Designing a minibinder for a resolvase HTH domain-containing protein

The binder covers a stretch of helices and loops on a resolvase HTH domain-containing protein from Lachnospiraceae, where aromatic and aliphatic side chains lie alongside polar and charged ones. Every structure here is modeled, and every verdict on binding is a prediction drawn from those models, not a measurement.

Target sequence: MEYNPKSVQLYNNIREYAAAGYSKREIAKILHCGRNTVTKYLNGDYESLCKRDYRSGMDQFYDDIIKELNAGVSRKDVYCHLLKKGYMGKH

Starting binder, 88 residues: SAYDEMMRPANFLLWIGKDVAENSDDKEEREFVKNWLKHLLKNLKNMLSRLKDAVEFDPENKKMYLKRMKAVRKAIKEAKSLIKKLSQ

Folding the sequences together gives this model.
């Protein structure tokens, strides 16, 4: 997983302007973003805000593992299900 | 968190990798698990790189990021070891 460089820059810029005393409205105008976005970045943590969203077969692979483990599926059964789906086993 | 979402499947894949590397003579099974671990390794390296960036850009949470980096480095070392075993 990667961080989005635009989100990292926005996180830092919003917090710097807020520390300098600018209002949320002023920050939104300066940074060309919505006031709700400013509030979101002031209240959230860096990792949650800056996480890059991936859509790929690997995302599904990890999602399947997480979903089944959370549902109480045994590790052995999770493994068998991954093999049946054929993730990354055939080049 | 993104860290928790990565480490949960990572720990599962490392567990499978250890079992298969030690106990399976099935070449096809070993190849599947090796490929899964190679992809995991790439994602763990990306996570480590981003945790290093987080220390720089969010120093207020530096202790948390360094602790997470230690765990990710351990997982990387284990994945590399298992990939090597599965190649034999």
């Amino acid at each position: 997983m990667e961080y989005n460089p635009k989100s990292v820059q926005l996180y830092n810029n919003i917090r710097e302007y807020a520390a300098a005393g600018y209002s949320k409205r002023e920050i939104a105008k300066i940074l060309h973003c919505g006031r709700n976005t400013v509030t979101k970045y002031l209240n959230g943590d860096y990792e949650s805000l800056c996480k890059r969203d991936y859509r790929s077969g690997m995302d599904q692979f990890y999602d399947d593992i997480i979903k089944e483990l959370n549902a109480g599926v045994s590790r052995k059964d999770v493994y068998c299900h991954l093999l049946k789906k054929g993730y990354m086993g055939k080049h | 968190s993104a860290y928790d979402e990565m480490m949960r499947p990572a720990n599962f894949l490392l567990w499978i990798g250890k079992d298969v590397a030690e106990n399976s003579d099935d070449k096809e099974e070993r190849e599947f698990v090796k490929n899964w671990l190679k992809h995991l390794l790439k994602n763990l390296k990306n996570m480590l790189s981003r945790l290093k960036d987080a220390v720089e850009f969010d120093p207020e949470n530096k202790k948390m990021y360094l602790k997470r980096m230690k765990a990710v480095r351990k997982a990387i070392k284990e994945a590399k070891s298992l990939i090597k075993k599965l190649s034999q």

At the start, P9, F12 and L13 on the binder's first helix gather around target I65, while W36 on its second helix rests against target F61, Y79, L82, L83 and M88. Each step mutates the working design, the best so far, and only improvements are carried forward.

1. Compared with the starting design, does E5Q/R8K improve predicted binding? No, it is on a par. On helix 1, binder E5 gives up a salt bridge with target K51, while K8 reproduces the arginine's packing on target L69 and hydrogen bond to N70. The salt bridge appears dispensable, and the starting sequence remains the working design.

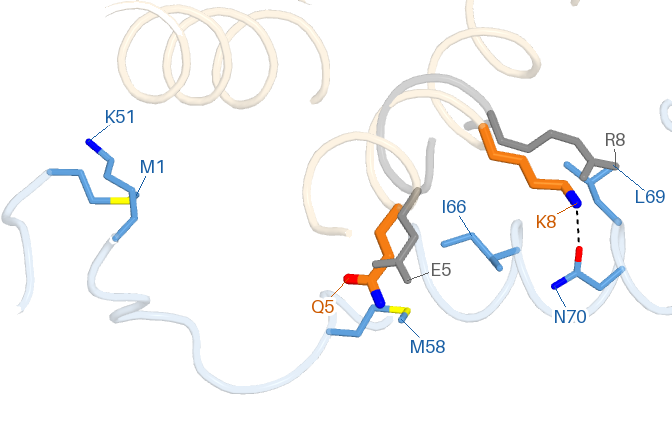
E5Q/R8K, with old side chains in gray, new ones in orange and target residues, including K51, I66, L69 and N70, in blue. The close-ups each come from a single predicted structure, whose polar contacts are dashed; the description keeps to bonds found in a majority of the models.

2. Is E29L/R50M/L51E a neutral change for binding? No, it is predicted to be detrimental. Beforehand, these helix 2 positions supply a hydrogen bond from E29 to target Y79, packing from R50 on target E2 and Y3, and a glancing contact from L51. The mutant cannot be placed reliably on the target, so contacts cannot show which mutation is responsible.

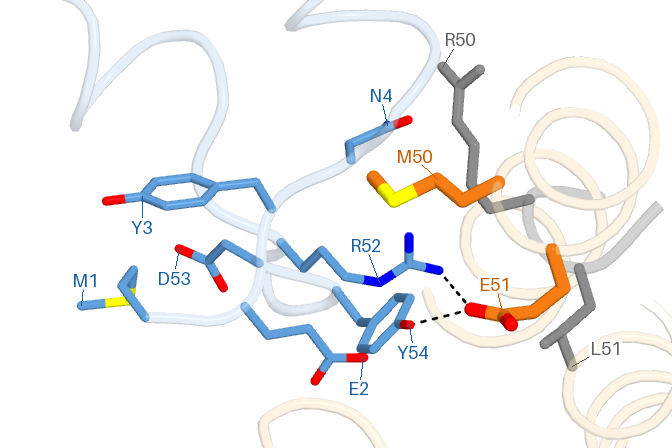
R50M and L51E with target residues including E2, Y3, R52 and Y54.

3. Is R50M alone a gain-of-affinity mutation? No, predicted affinity is unchanged. Methionine only grazes target E2 and R52, where arginine lay against E2 and Y3. The arginine seems to add little, and the decline in step 2 probably involves E29L, L51E or the combination.

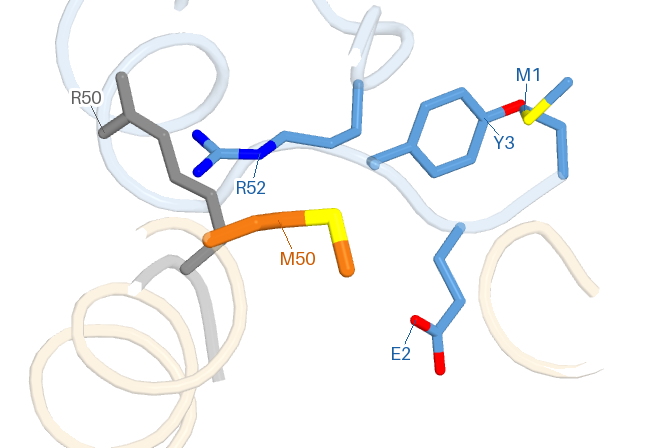
R50M with target M1, E2, Y3 and R52.

4. Is predicted binding worse or better with N43F/M47R/R50L? Worse. On binder helix 2, N43 had hydrogen-bonded to target Y62, M47 had brushed target E47, and R50 had rested on target E2 and Y3. Phenylalanine cannot replace that hydrogen bond, a plausible cost, but with combined mutations and no trustworthy model of the complex the cause stays open.

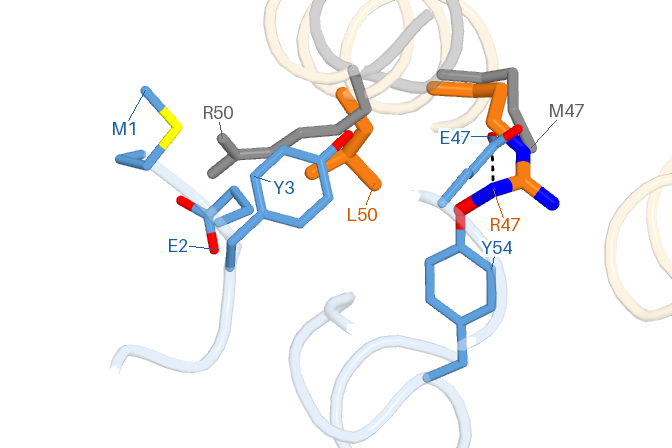
R50L and M47R with target M1, E2, Y3, E47 and Y54.

5. How does I16V/Y65F affect the computed favorability of binding? It goes up, and this becomes the working design. On helix 1, the smaller V16 still packs against target Y79. On helix 3, F65 loses the tyrosine's faint contact with target Y46 and E47. Some packing elsewhere also disappears, so the contacts do not explain the gain, and neither mutation can claim it alone.

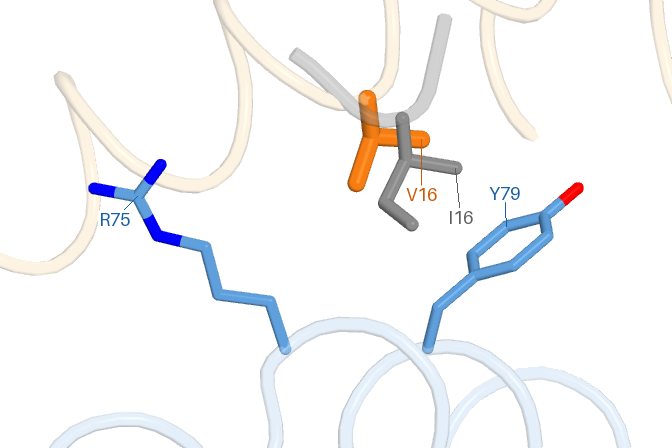
I16V with target R75 and Y79.

6. Does R50Q weaken or strengthen predicted binding? It strengthens it, and Q50 is kept. Binder R50 has no stable partner by now, whereas glutamine hydrogen-bonds to target N4 and the target D53 backbone and lies against target Y54. The binder also shifts, gaining backbone hydrogen bonds from its A2 and E5 to target E2 and R55. An amide both donates and accepts hydrogen bonds, which may suit these loops in a way arginine and methionine do not.

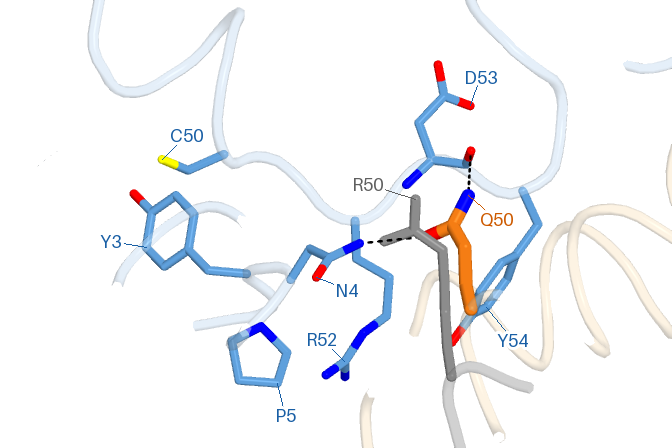
R50Q with target residues including N4, R52, D53 and Y54.

7. Is the F32I version expected to bind better than the working design? No, about equally well. On helix 2, binder F32 spreads across target L83 and the loop from G86 to G89, while isoleucine reaches only L83. The ring's broad coverage apparently matters less than its extent suggests. F32 stays.

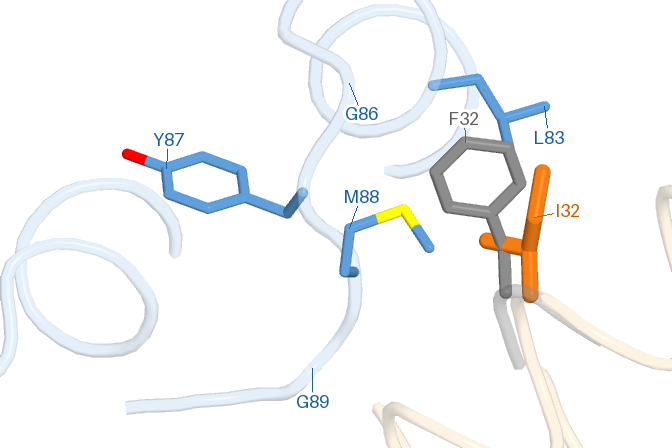
F32I with target L83, G86, Y87, M88 and G89.

8. Is V20E/D58T/F65I neutral as far as modeled binding goes? No, it is harmful. Binder E20 on helix 1 gains a hydrogen bond to target Y79, which valine scarcely reached, but binder E29 loses its own. T58, in a loop, stays on target P5, and position 65 trades target R52 for M1. The glutamates may compete for the tyrosine, though no mutation is tested separately.

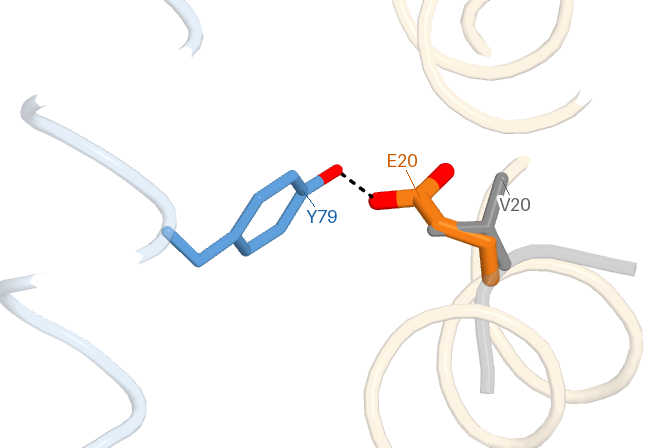
V20E with target Y79.

9. Does A2L bring a gain in affinity? No, it reduces predicted affinity. At the start of helix 1, binder A2 nestles against target R52 and Y54 and makes a backbone hydrogen bond to target E2. Leucine retains only a slight touch on Y54, and the bond from binder E5 to target R55 also goes. The spot seems too tight for a larger side chain.

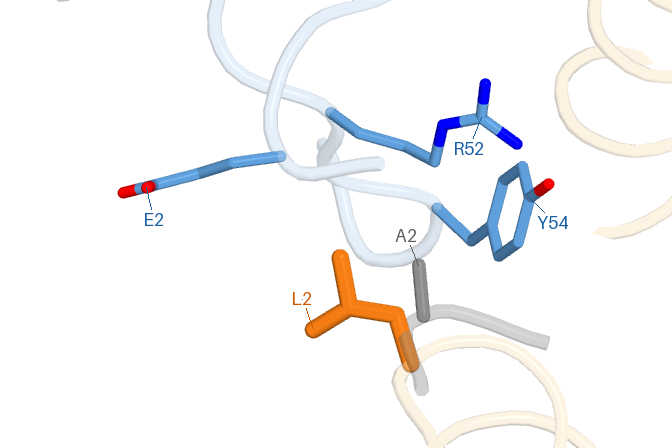
A2L with target E2, R52 and Y54.

10. Is binding expected to be worse or better with S1D/D58R? Worse. Replacing the binder's first serine puts a negative charge near target E2, and R58 loses the aspartate's packing on target P5. Hydrogen bonds to target E2, N4 and R55 vanish, although one forms to R52. Repulsion, lost packing or both could be responsible.

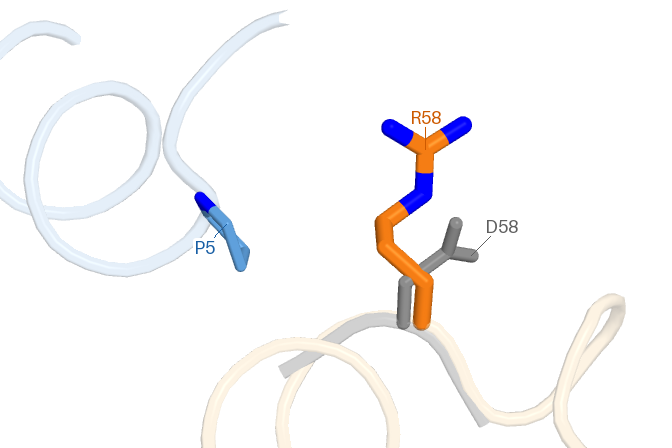
D58R with target P5.

11. What does S1Q do to the modeled favorability of binding? It leaves it unaffected. Glutamine packs against target E2, which serine barely reaches, but the added contact brings no evident benefit, so S1 remains. Tolerance of a larger neutral residue fits the idea that charge mattered in step 10, without proving it.

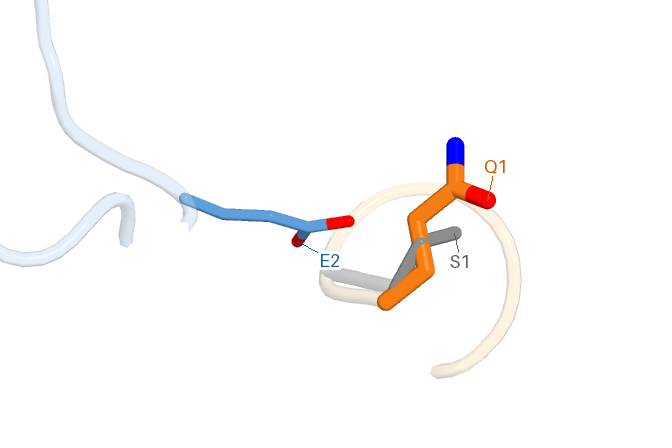
S1Q with target E2.

12. Does A2L/F12Y/L51M weaken or strengthen binding? It is predicted to weaken it greatly. Binder F12 sits among target I65, R75, V78, Y79 and L82. Tyrosine adds hydrogen bonds to the target backbone but gives up packing on Y79 and L82, while binder M51 loses a faint contact with target Y54. A2L, already unfavorable alone, again forfeits the bond to target E2. A hydroxyl in a largely nonpolar pocket may deepen the loss, but its share is uncertain.

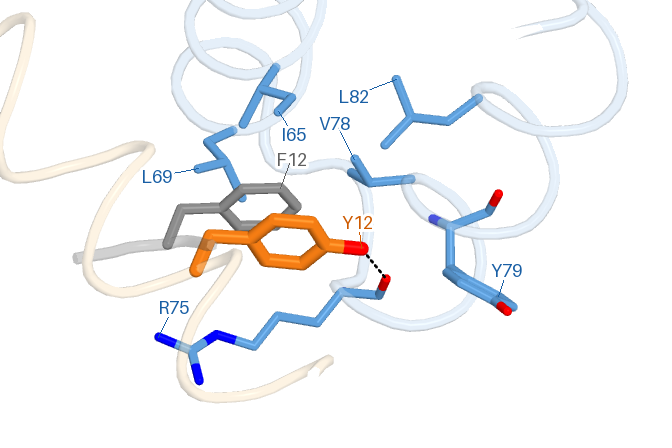
F12Y with target I65, L69, R75, V78, Y79 and L82.

13. Against the working design, does R8D improve computed binding? No, the two are level, and R8 stays. Aspartate loses the hydrogen bond to target N70 and most of the contact with L69. Since both lysine in step 1 and a reversed charge here are tolerated, binder position 8 probably contributes little.

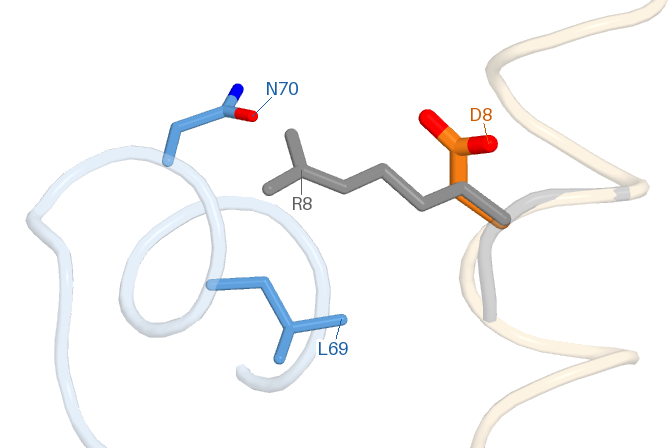
R8D with target L69 and N70.

14. Is M6F a neutral mutation? No, it is predicted to be severely detrimental. On helix 1, binder M6 lies against target Y54 and Y62. Phenylalanine keeps both and adds R55, yet hydrogen bonds from binder A2, E5 and H39 to target E2, R55 and D59 are lost. A rigid ring may wedge the surfaces apart where flexible methionine can adapt.

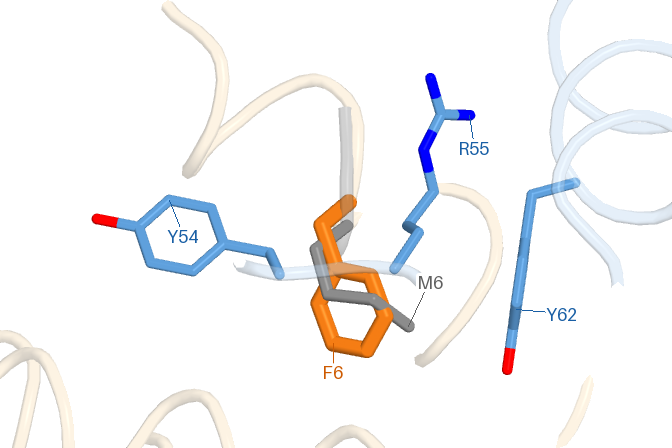
M6F with target Y54, R55 and Y62, the old binder laid onto the new pose.

15. Is A54D a gain-of-affinity mutation? Yes, predicted affinity improves, and D54 joins the working design. On helix 2, alanine only skims target P5, whereas aspartate forms a salt bridge with target R52. That arginine also gains a hydrogen bond from binder Q50 and no longer sits close to the like-charged binder R68. Giving it an acidic partner probably accounts for the benefit.

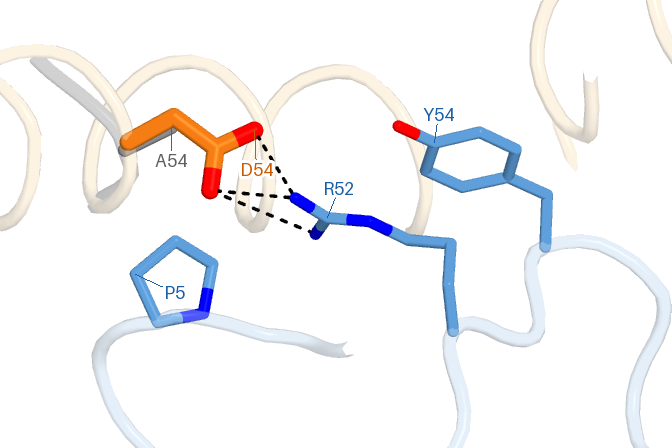
A54D with target P5, R52 and Y54.

16. Is modeled binding worse or better with L13A? Far worse. Binder L13 on helix 1 presses against target F61 and I65, and alanine is too short to hold either. Nearby, binder P9 loses target I65 and binder F12 loses target L82. The mutation probably leaves a hollow in the hydrophobic center that new contacts elsewhere cannot offset.

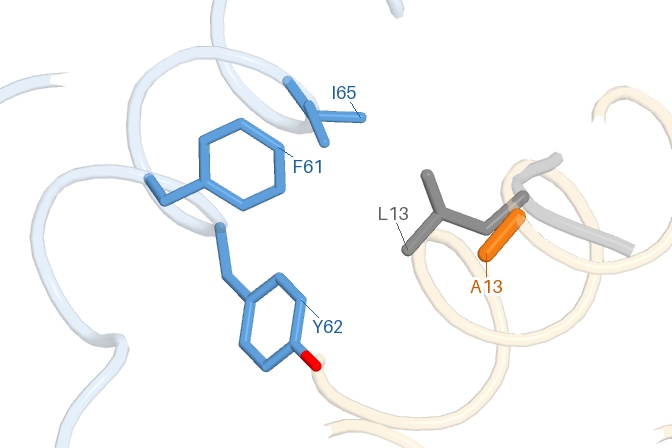
L13A with target F61, Y62 and I65.

17. How is the predicted favorability of binding affected by Y3F/L51A/F65Y? It rises, and all three mutations are carried forward. On helix 1, binder F3 settles against target Y54, which tyrosine only grazed, while A51 gives up the leucine's light touch on that same residue. The restored Y65 just reaches target P5 and R52. A better fit around target Y54 is a reasonable explanation, though no single mutation can be credited.

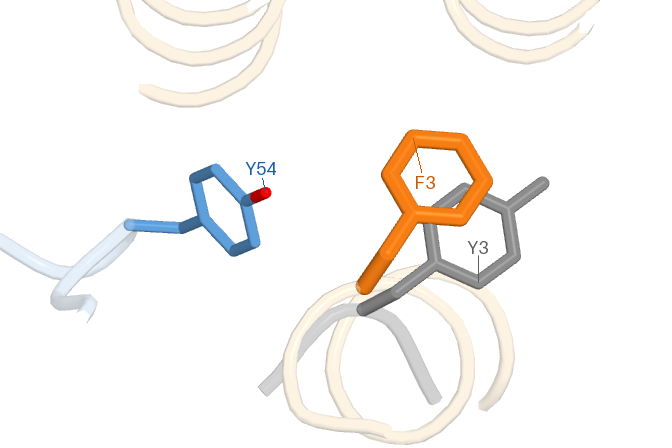
Y3F with target Y54.

18. Does D53Y weaken or strengthen computed binding? It weakens it. Binder D53 on helix 2 both packs against target K6 and forms a salt bridge with it. Tyrosine preserves only the packing, which suggests that the charge pairing is the valuable part.

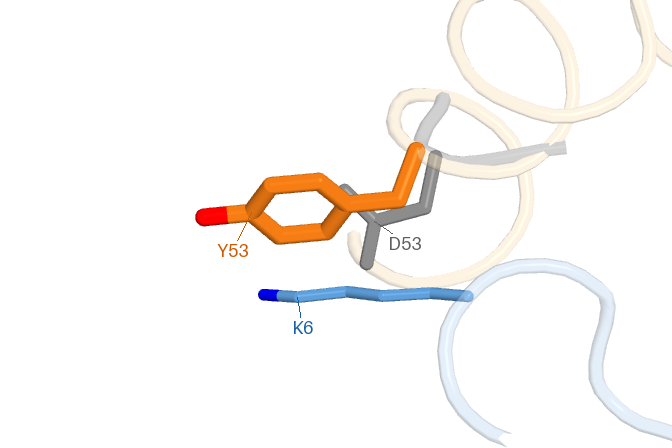
D53Y with target K6.

19. Does the F32I/L40P version improve on the working design? No, predicted binding declines. Binder I32 keeps only target M88 from the ring's former patch, and P40 packs on target Y62 more closely than leucine did, while binder E29 and V33 lose their packing on target Y79. F32I alone was neutral in an earlier design, so suspicion falls on proline, which lacks a backbone NH and may distort helix 2.

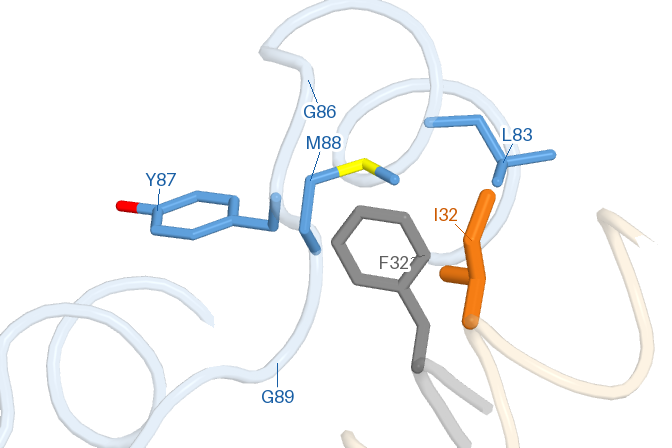
F32I with target L83 and G86 through G89.

The best design is the one from step 17, predicted to bind far better than the start. It carries Y3F/I16V/R50Q/L51A/A54D, with position 65 back at its original tyrosine.

Final sequence: SAFDEMMRPANFLLWVGKDVAENSDDKEEREFVKNWLKHLLKNLKNMLSQAKDDVEFDPENKKMYLKRMKAVRKAIKEAKSLIKKLSQ

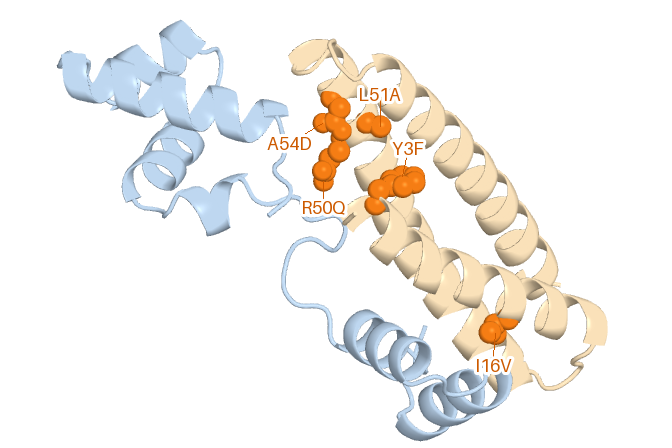
The whole final complex, with the target in pale blue, the binder in pale orange and side chains that differ from the start as orange spheres.

What does this target want from a binder? The predictions favor a closely fitted hydrophobic center over target F61, Y62, I65, Y79 and L82. The clearest evidence is for the binder's leucine at 13 and flexible methionine at 6. Phenylalanine looks the safer choice at 12, though tyrosine was tried only in combination. Binder P9, W36, H39 and N43 also line this surface, but none was mutated alone.

Around the target's N-terminal residues and its R52 to R55 loop, the predictions favor matched chemistry: glutamine at binder 50 for hydrogen bonds, and aspartates at binder 53 and 54 to pair with target K6 and R52. They also favor a small alanine at binder 2 and, as part of a combined change, phenylalanine at 3 against target Y54. Binder positions 1, 8 and 32 each tolerate some change.

The models argue against enlarging binder A2, putting a ring at 6, shortening L13 or removing the charge at 53. Less certainly, they also argue against proline within helix 2 and an acidic residue beside target E2.